# Shaping a minibinder for a putative Se/S carrier domain

The target is a putative Se/S carrier protein-like domain-containing protein from Denitrobacterium detoxificans, possibly just one domain of it. Its binding site spans helix, strand and loop residues, and the binder is a 94-residue miniprotein.

Target sequence: MRLFSGKTETALVVAFDSTASAFAFSDAAGPAGIEGRLVPTPRSLSAGCGMAWRGAPASRESVESLLAAEGIDDARIALLQLK

Starting binder: PSPEERLDQLIEKMNEYKKQGKPKSAIVDLAIEYLQILVDEGVSVDKLNQGFKIIIEGGYFDDDTEESQEAFQDLLRRMKKLQRELERKLAALQ

Predicted starting complex, target first:
Amino acid sequence: MRLFSGKTETALVVAFDSTASAFAFSDAAGPAGIEGRLVPTPRSLSAGCGMAWRGAPASRESVESLLAAEGIDDARIALLQLK
Amino acid sequence: PSPEERLDQLIEKMNEYKKQGKPKSAIVDLAIEYLQILVDEGVSVDKLNQGFKIIIEGGYFDDDTEESQEAFQDLLRRMKKLQRELERKLAALQ
Repeated sequence: MRLFSGKTETALVVAFDSTASAFAFSDAAGPAGIEGRLVPTPRSLSAGCGMAWRGAPASRESVESLLAAEGIDDARIALLQLK
Repeated sequence: PSPEERLDQLIEKMNEYKKQGKPKSAIVDLAIEYLQILVDEGVSVDKLNQGFKIIIEGGYFDDDTEESQEAFQDLLRRMKKLQRELERKLAALQ
């Protein structure tokens, strides 16, 4: 556990069960003004297709709305401390 | 060598490159070669995605370095192109 180093940050992470969902979300996020990127799934979330999306915690409501708009119901959202 | 043997050899080579600390771009090139073999064989889209998952689960891009992040984004861009190529190939067979 890292304390006092200041090199980790809280990130909003969305883990996907399918590559199709991951790509669909990522492709829609940019035009929707939601900043972030696909990353390998953090090991603390070990399930799914191996891809996750990482963005700012403040984007949570926008991310939830976009997931709903894209019909993505197999995603898992978490707040994680990441480097 | 058979397609299956070529796929196995590519996984072994990616693991060797990871162990040796080779540039991540070189690992991406091997990963794309692996996925291209699947596309050339005309596998289902689900099978291509399973191959991609095997590559990701190999842990080649899991560190937090800028190099790994850039390599992973390059891999994603090239994987998307391969998936579109496969989809066009499969559509032409119908």

The site includes the target's helical T19, F23 and D27, strand residues R37 through P40 and M51, and loop residues A47 through G50 and K83. All structures and binding changes here come from computation, with nothing measured at the bench. Each trial makes swaps in the incumbent, the best binder so far, and is judged against it.

## Trial 1: I56L and F61Y

Binder I56, in helix 3, rests on target G50, while loop residue F61 grazes target P40. What happens with leucine and tyrosine in their places?

The predicted effect is positive, and this becomes the incumbent. Both new residues keep the old contacts, but binder F52 moves from target M51 to T19 and F23. That rearrangement may help, though neither swap can be credited alone.

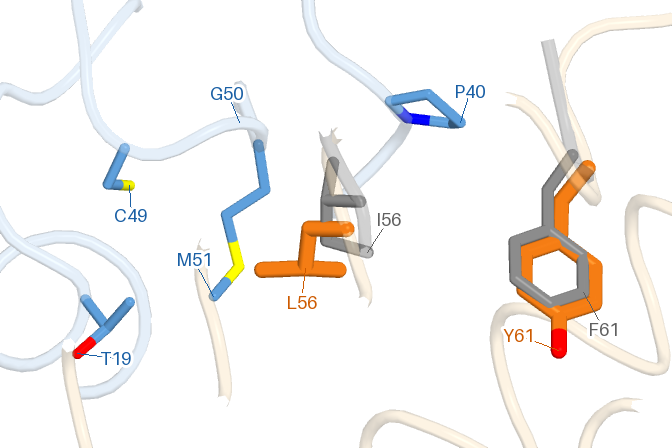
I56L and F61Y near target P40, G50 and M51, with old side chains gray, new ones orange and target residues blue. Throughout, dashed lines are the polar contacts of just the one model drawn; the text goes by what most predictions agree on, which may be fewer bonds.

## Trial 2: Q69M, M79D and K80N

In binder helix 4, Q69 brushes target R37, M79 and K80 lean on target F23, and K80 pairs with target D27. How does this set of swaps fare?

It is predicted to be severely damaging, and no reliable binding arrangement emerges. Aspartate probably suits the F23 ring poorly, and asparagine cannot supply the salt bridge. The incumbent stays.

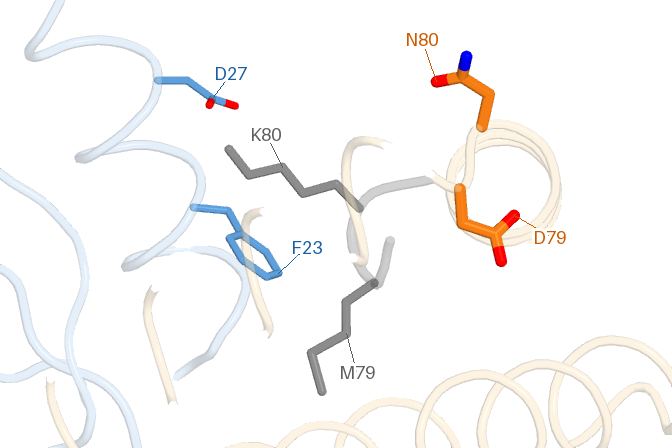
K80N and M79D, overlaid on the earlier pose, beside target F23 and D27.

## Trial 3: K53Y, F72E and K80Q

Binder K53 hydrogen-bonds to the target's G48 backbone, F72 covers target L38, V39 and P40, and K80 meets target F23 and D27. What follows from replacing all three?

The predicted effect is strongly negative, with no trustworthy placement of the binder. Putting a charge on a nonpolar strand surface while removing a salt bridge is a plausible cause.

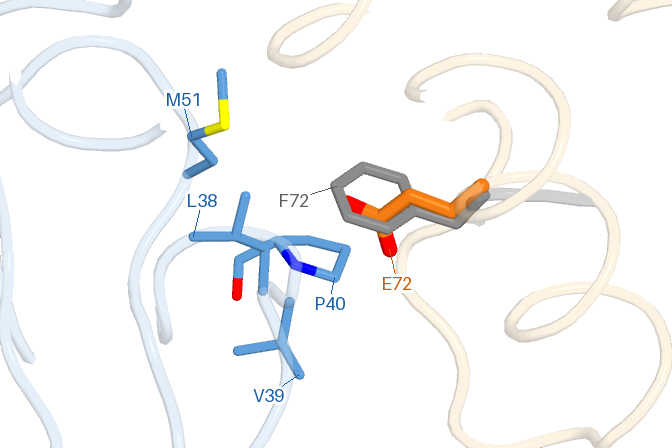
F72E, overlaid on the earlier pose, with target L38, V39, P40 and M51.

## Trial 4: D64Q and L76F

Binder loop residue D64 skims target K83, and L76, in helix 4, nestles among target F23, L38 and M51. What do an amide and an aromatic ring do here?

The pair is predicted to be damaging. Q64 settles against target K83, but F76 trades target F23 for V39. The ring may fit this hollow less well than leucine.

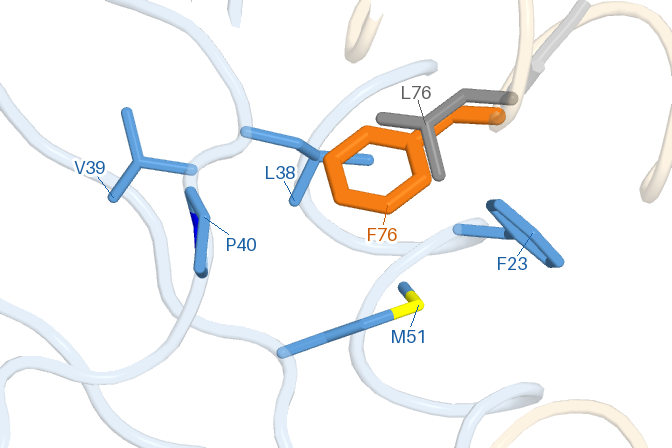
L76F among target F23, L38, V39 and M51.

## Trial 5: K53D, E57T and L76M

Binder K53 bonds to the target's G48 backbone, E57 grazes target G48 and G50, and L76 touches target F23, L38 and M51. How do these replacements compare?

Their predicted effect is negative. D53 loses the hydrogen bond, T57 finds no lasting partner, and M76 lets go of target F23. Aspartate cannot donate a hydrogen bond as lysine does, which may account for part of the decline.

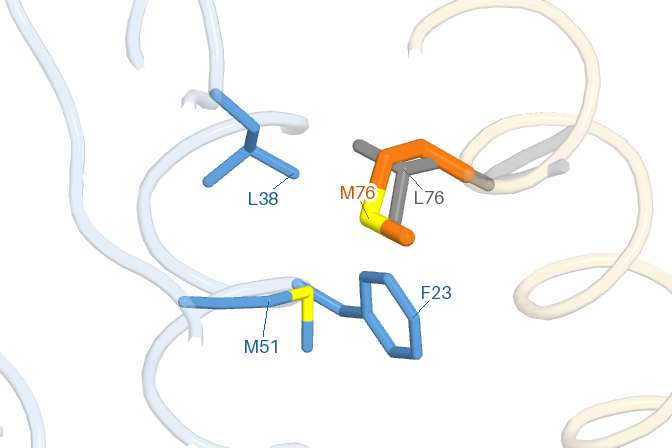
L76M with target F23, L38 and M51.

## Trial 6: F52L, L56I and K80R

Binder F52 lies against target T19 and F23, L56 against target G50, and K80 against target F23 and D27. What comes of these swaps, one of which restores the original isoleucine?

They are predicted to be highly advantageous, giving a new incumbent. L52 only brushes target T19 and M51, while I56 spreads across target P40, G50 and M51. R80 keeps lysine's contacts, and binder K53 adds target C49. A smaller residue at 52 may let helix 3 sit more snugly, but the swaps are not tested separately.

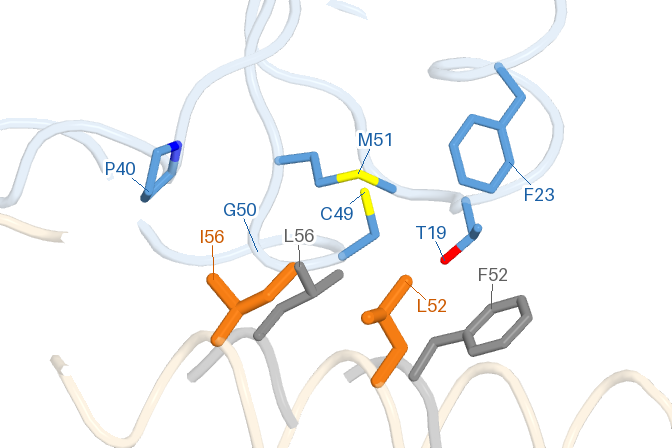
L56I and F52L near target T19, F23, P40, G50 and M51.

## Trial 7: E57T and L76E

Binder E57 now skims target A47, and L76 still sits among target F23, L38 and M51. What if both are exchanged for polar residues?

The predicted effect is strongly negative. T57 grazes target R43, E76 loses target M51, and binder Q73 gives up its hydrogen bond to the target's L38 backbone. Burying a carboxylate among nonpolar side chains is the likely cost.

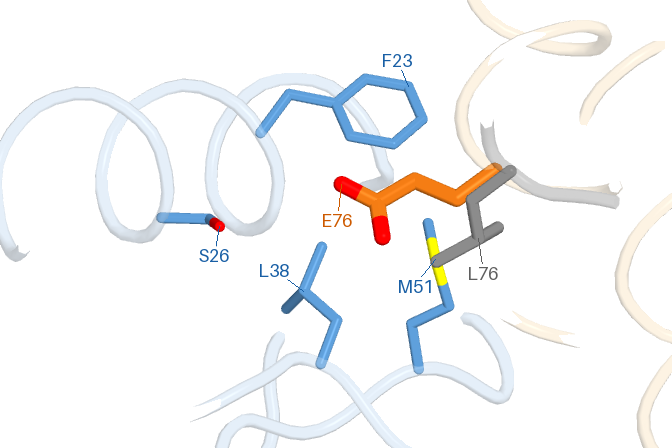
L76E near target F23, S26, L38 and M51.

## Trial 8: K53R and L76N

Binder K53 bonds to the target's G48 backbone and rests on C49, while L76 fills the hollow by target L38. How do arginine and asparagine perform?

Together they are predicted to be very damaging. R53 keeps target C49 without the hydrogen bond, N76 loses target L38, and binder Q73's backbone bond disappears. Even an uncharged polar group seems ill suited to the hollow, and a new salt bridge from binder D64 to target R37 does not compensate.

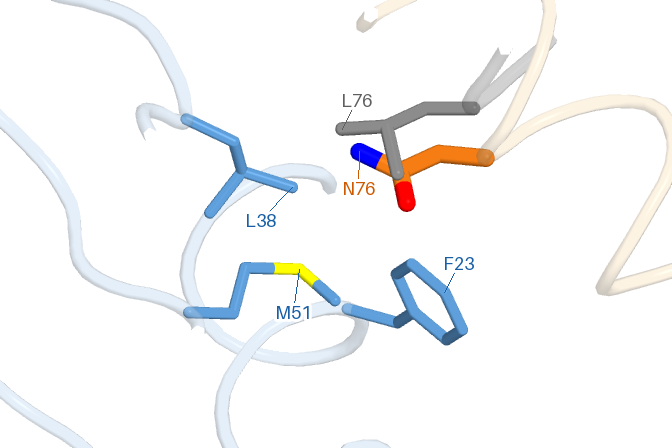
L76N with target F23, L38 and M51.

## Trial 9: F72Q and L76I

Binder F72 covers target L38, V39 and P40, one helical turn from L76 on target F23, L38 and M51. What results from changing both?

The predicted effect is strongly negative, and the binder shifts position. Q72 retains only target P40, I76 moves from target F23 toward V39 and P40, and binder K53 leaves the target loop. Losing the ring may draw residue 76 into the vacated space.

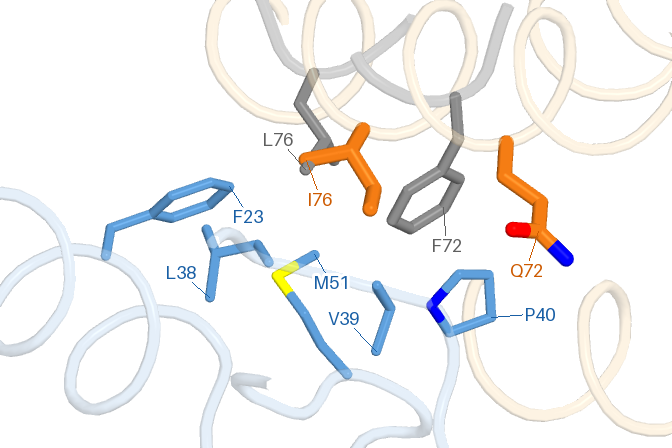
L76I and F72Q with target F23, L38, V39, P40 and M51.

## Trial 10: N49I, K53R and I56V

Along binder helix 3, N49 touches target T19, K53 holds target G48 and C49, and I56 spans target P40, G50 and M51. How does the revised helix fare?

It is predicted to be severely damaging. I49 keeps target T19, but R53 again lacks the backbone bond and V56 misses target P40. Valine is probably too short to cover the whole patch.

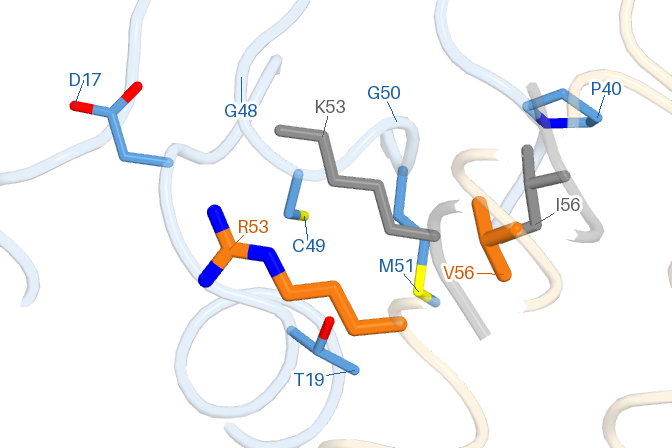
K53R and I56V near target P40, G48, C49, G50 and M51.

## Trial 11: I56V, G59N and Q69K

Binder I56 spans target P40, G50 and M51, loop residue G59 skims target R43, and Q69 hydrogen-bonds to target R37. What do these swaps bring?

A large negative effect is predicted. V56 loses target M51, N59 still just brushes target R43, and binder K53's backbone bond breaks. K69 puts a positive charge beside target R37, so repulsion likely adds to the thinner packing.

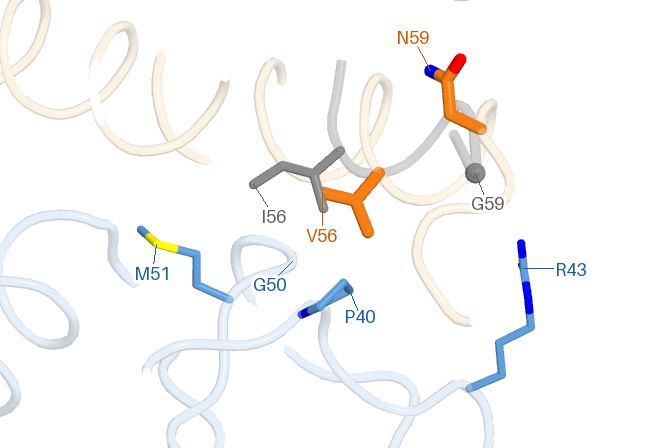
I56V and G59N near target P40, R43, G50 and M51.

## Trial 12: K53H, E57I and L76M

Binder K53 engages target G48 and C49, E57 grazes target A47, and L76 meets target F23, L38 and M51. What happens with histidine, isoleucine and methionine?

The combination is predicted to be very damaging. H53 bonds to the backbone of target C49 instead, I57 has no steady partner, and M76 loses target M51. In both its appearances, methionine covers only part of leucine's footprint, suggesting that shape matters as well as hydrophobicity.

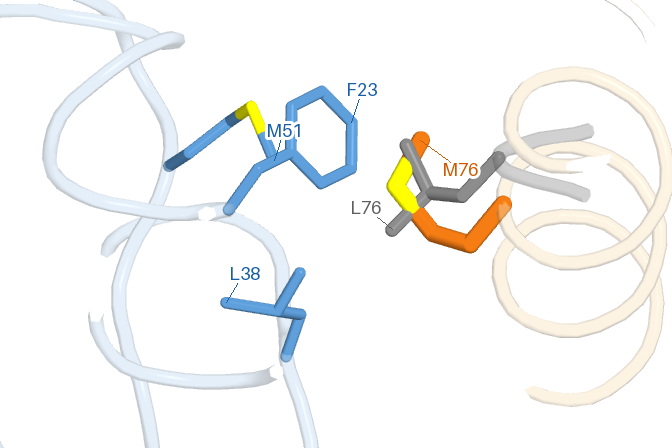
L76M beside target F23, L38 and M51.

## Trial 13: Q69G and L76F

Binder Q69 bonds to target R37, and L76 links target F23 with L38 and M51. What is the effect of shrinking one and enlarging the other?

The prediction is strongly negative. G69 makes no lasting contact, F76 leaves target F23 for V39 and P40, and binder K53 releases the target loop. As in trial 4, the ring favors the strand, perhaps disturbing the fit elsewhere.

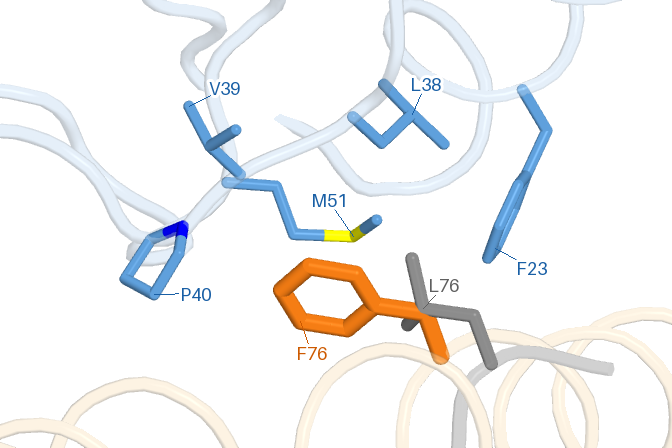
L76F with target F23, L38, V39, P40 and M51.

## Trial 14: P23S, L48F and M79F

In the incumbent, binder P23 in a loop, L48 in helix 3 and M79 in helix 4 all lack steady target contacts. Does changing them matter?

The swaps are predicted to be advantageous, and the variant becomes the incumbent. Binder S23 and F48 stay off the interface, but F79 reaches target T19 and F23, and binder L52 settles on target M51. The added aromatic packing is the likeliest explanation, though the other swaps could act through the fold.

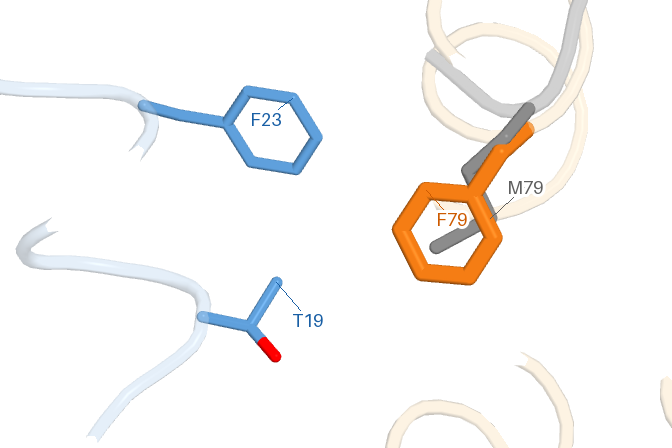
M79F beside target T19 and F23.

## Trial 15: D64E and F79E

Binder D64 rests on target K83, and F79 on target T19 and F23. How does glutamate do at both positions?

The predicted effect is negative. E64 keeps target K83 and gains salt bridges to target R37 and R54, but E79 loses target T19 and binder L52 leaves target M51. The lost nonpolar packing may outweigh the new ion pairs.

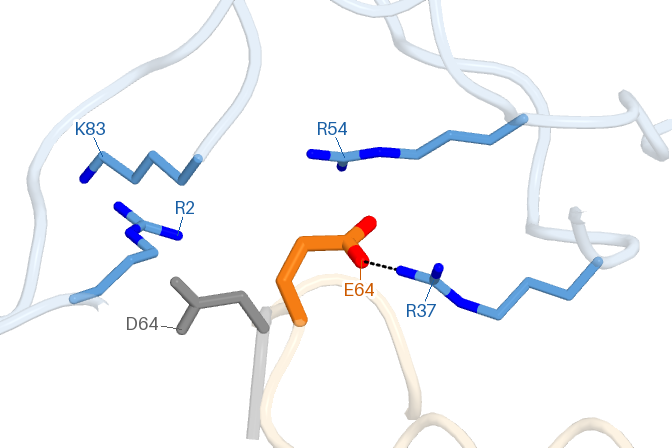
D64E with target R2, R37, R54 and K83.

## Trial 16: E57R, G59A and R80K

Binder E57 and G59 have no steady partners, while R80 leans on target F23 and pairs with D27. What do these substitutions yield?

They are predicted to be damaging. R57 and A59 remain unengaged and K80 keeps arginine's contacts, while binder I56 loses target P40 and Q69 loses target R37. The swapped residues' own contacts do not explain the decline.

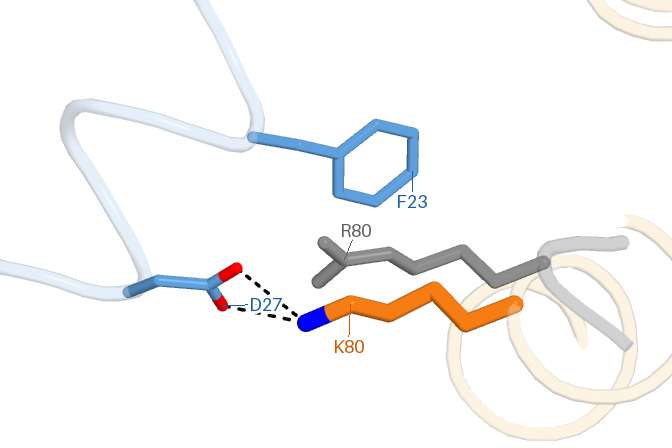
R80K with target F23 and D27.

## The resulting design

The best design comes from trial 14 and carries P23S, L48F, F52L, F61Y, M79F and K80R. Its interface is modelled confidently, and it is predicted to bind far better than the starting design.

Final binder: PSPEERLDQLIEKMNEYKKQGKSKSAIVDLAIEYLQILVDEGVSVDKFNQGLKIIIEGGYYDDDTEESQEAFQDLLRRFRKLQRELERKLAALQ

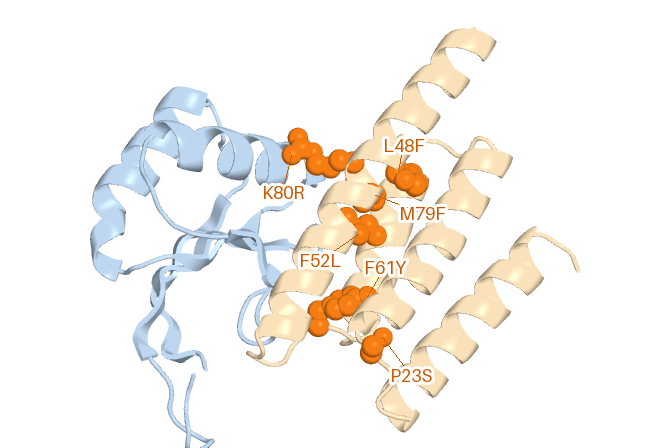
The final complex, with the target pale blue, the binder pale orange and side chains differing from the start as orange spheres.

## What this target wants

The predictions favor a nonpolar face on binder helix 4: F72 over target L38, V39 and P40, L76 among target F23, L38 and M51, and F79 against target T19 and F23. On helix 3, they favor the compact L52 at target M51 and I56 over target P40 and G50.

Around this core, the favored binder has K53 and Q73 bonding to the backbones of target G48 and L38 respectively, an uncharged Q69 beside target R37, and a positive residue at 80, here arginine, pairing with target D27.

Because swaps always come in groups, the warnings are inferences. The predictions argue against polar residues at binder positions 72 and 76, acids at 79, valine at 56 and a positive charge at 69. Every variant replacing K53 or L76 also falls behind, even with a chemically similar substitute.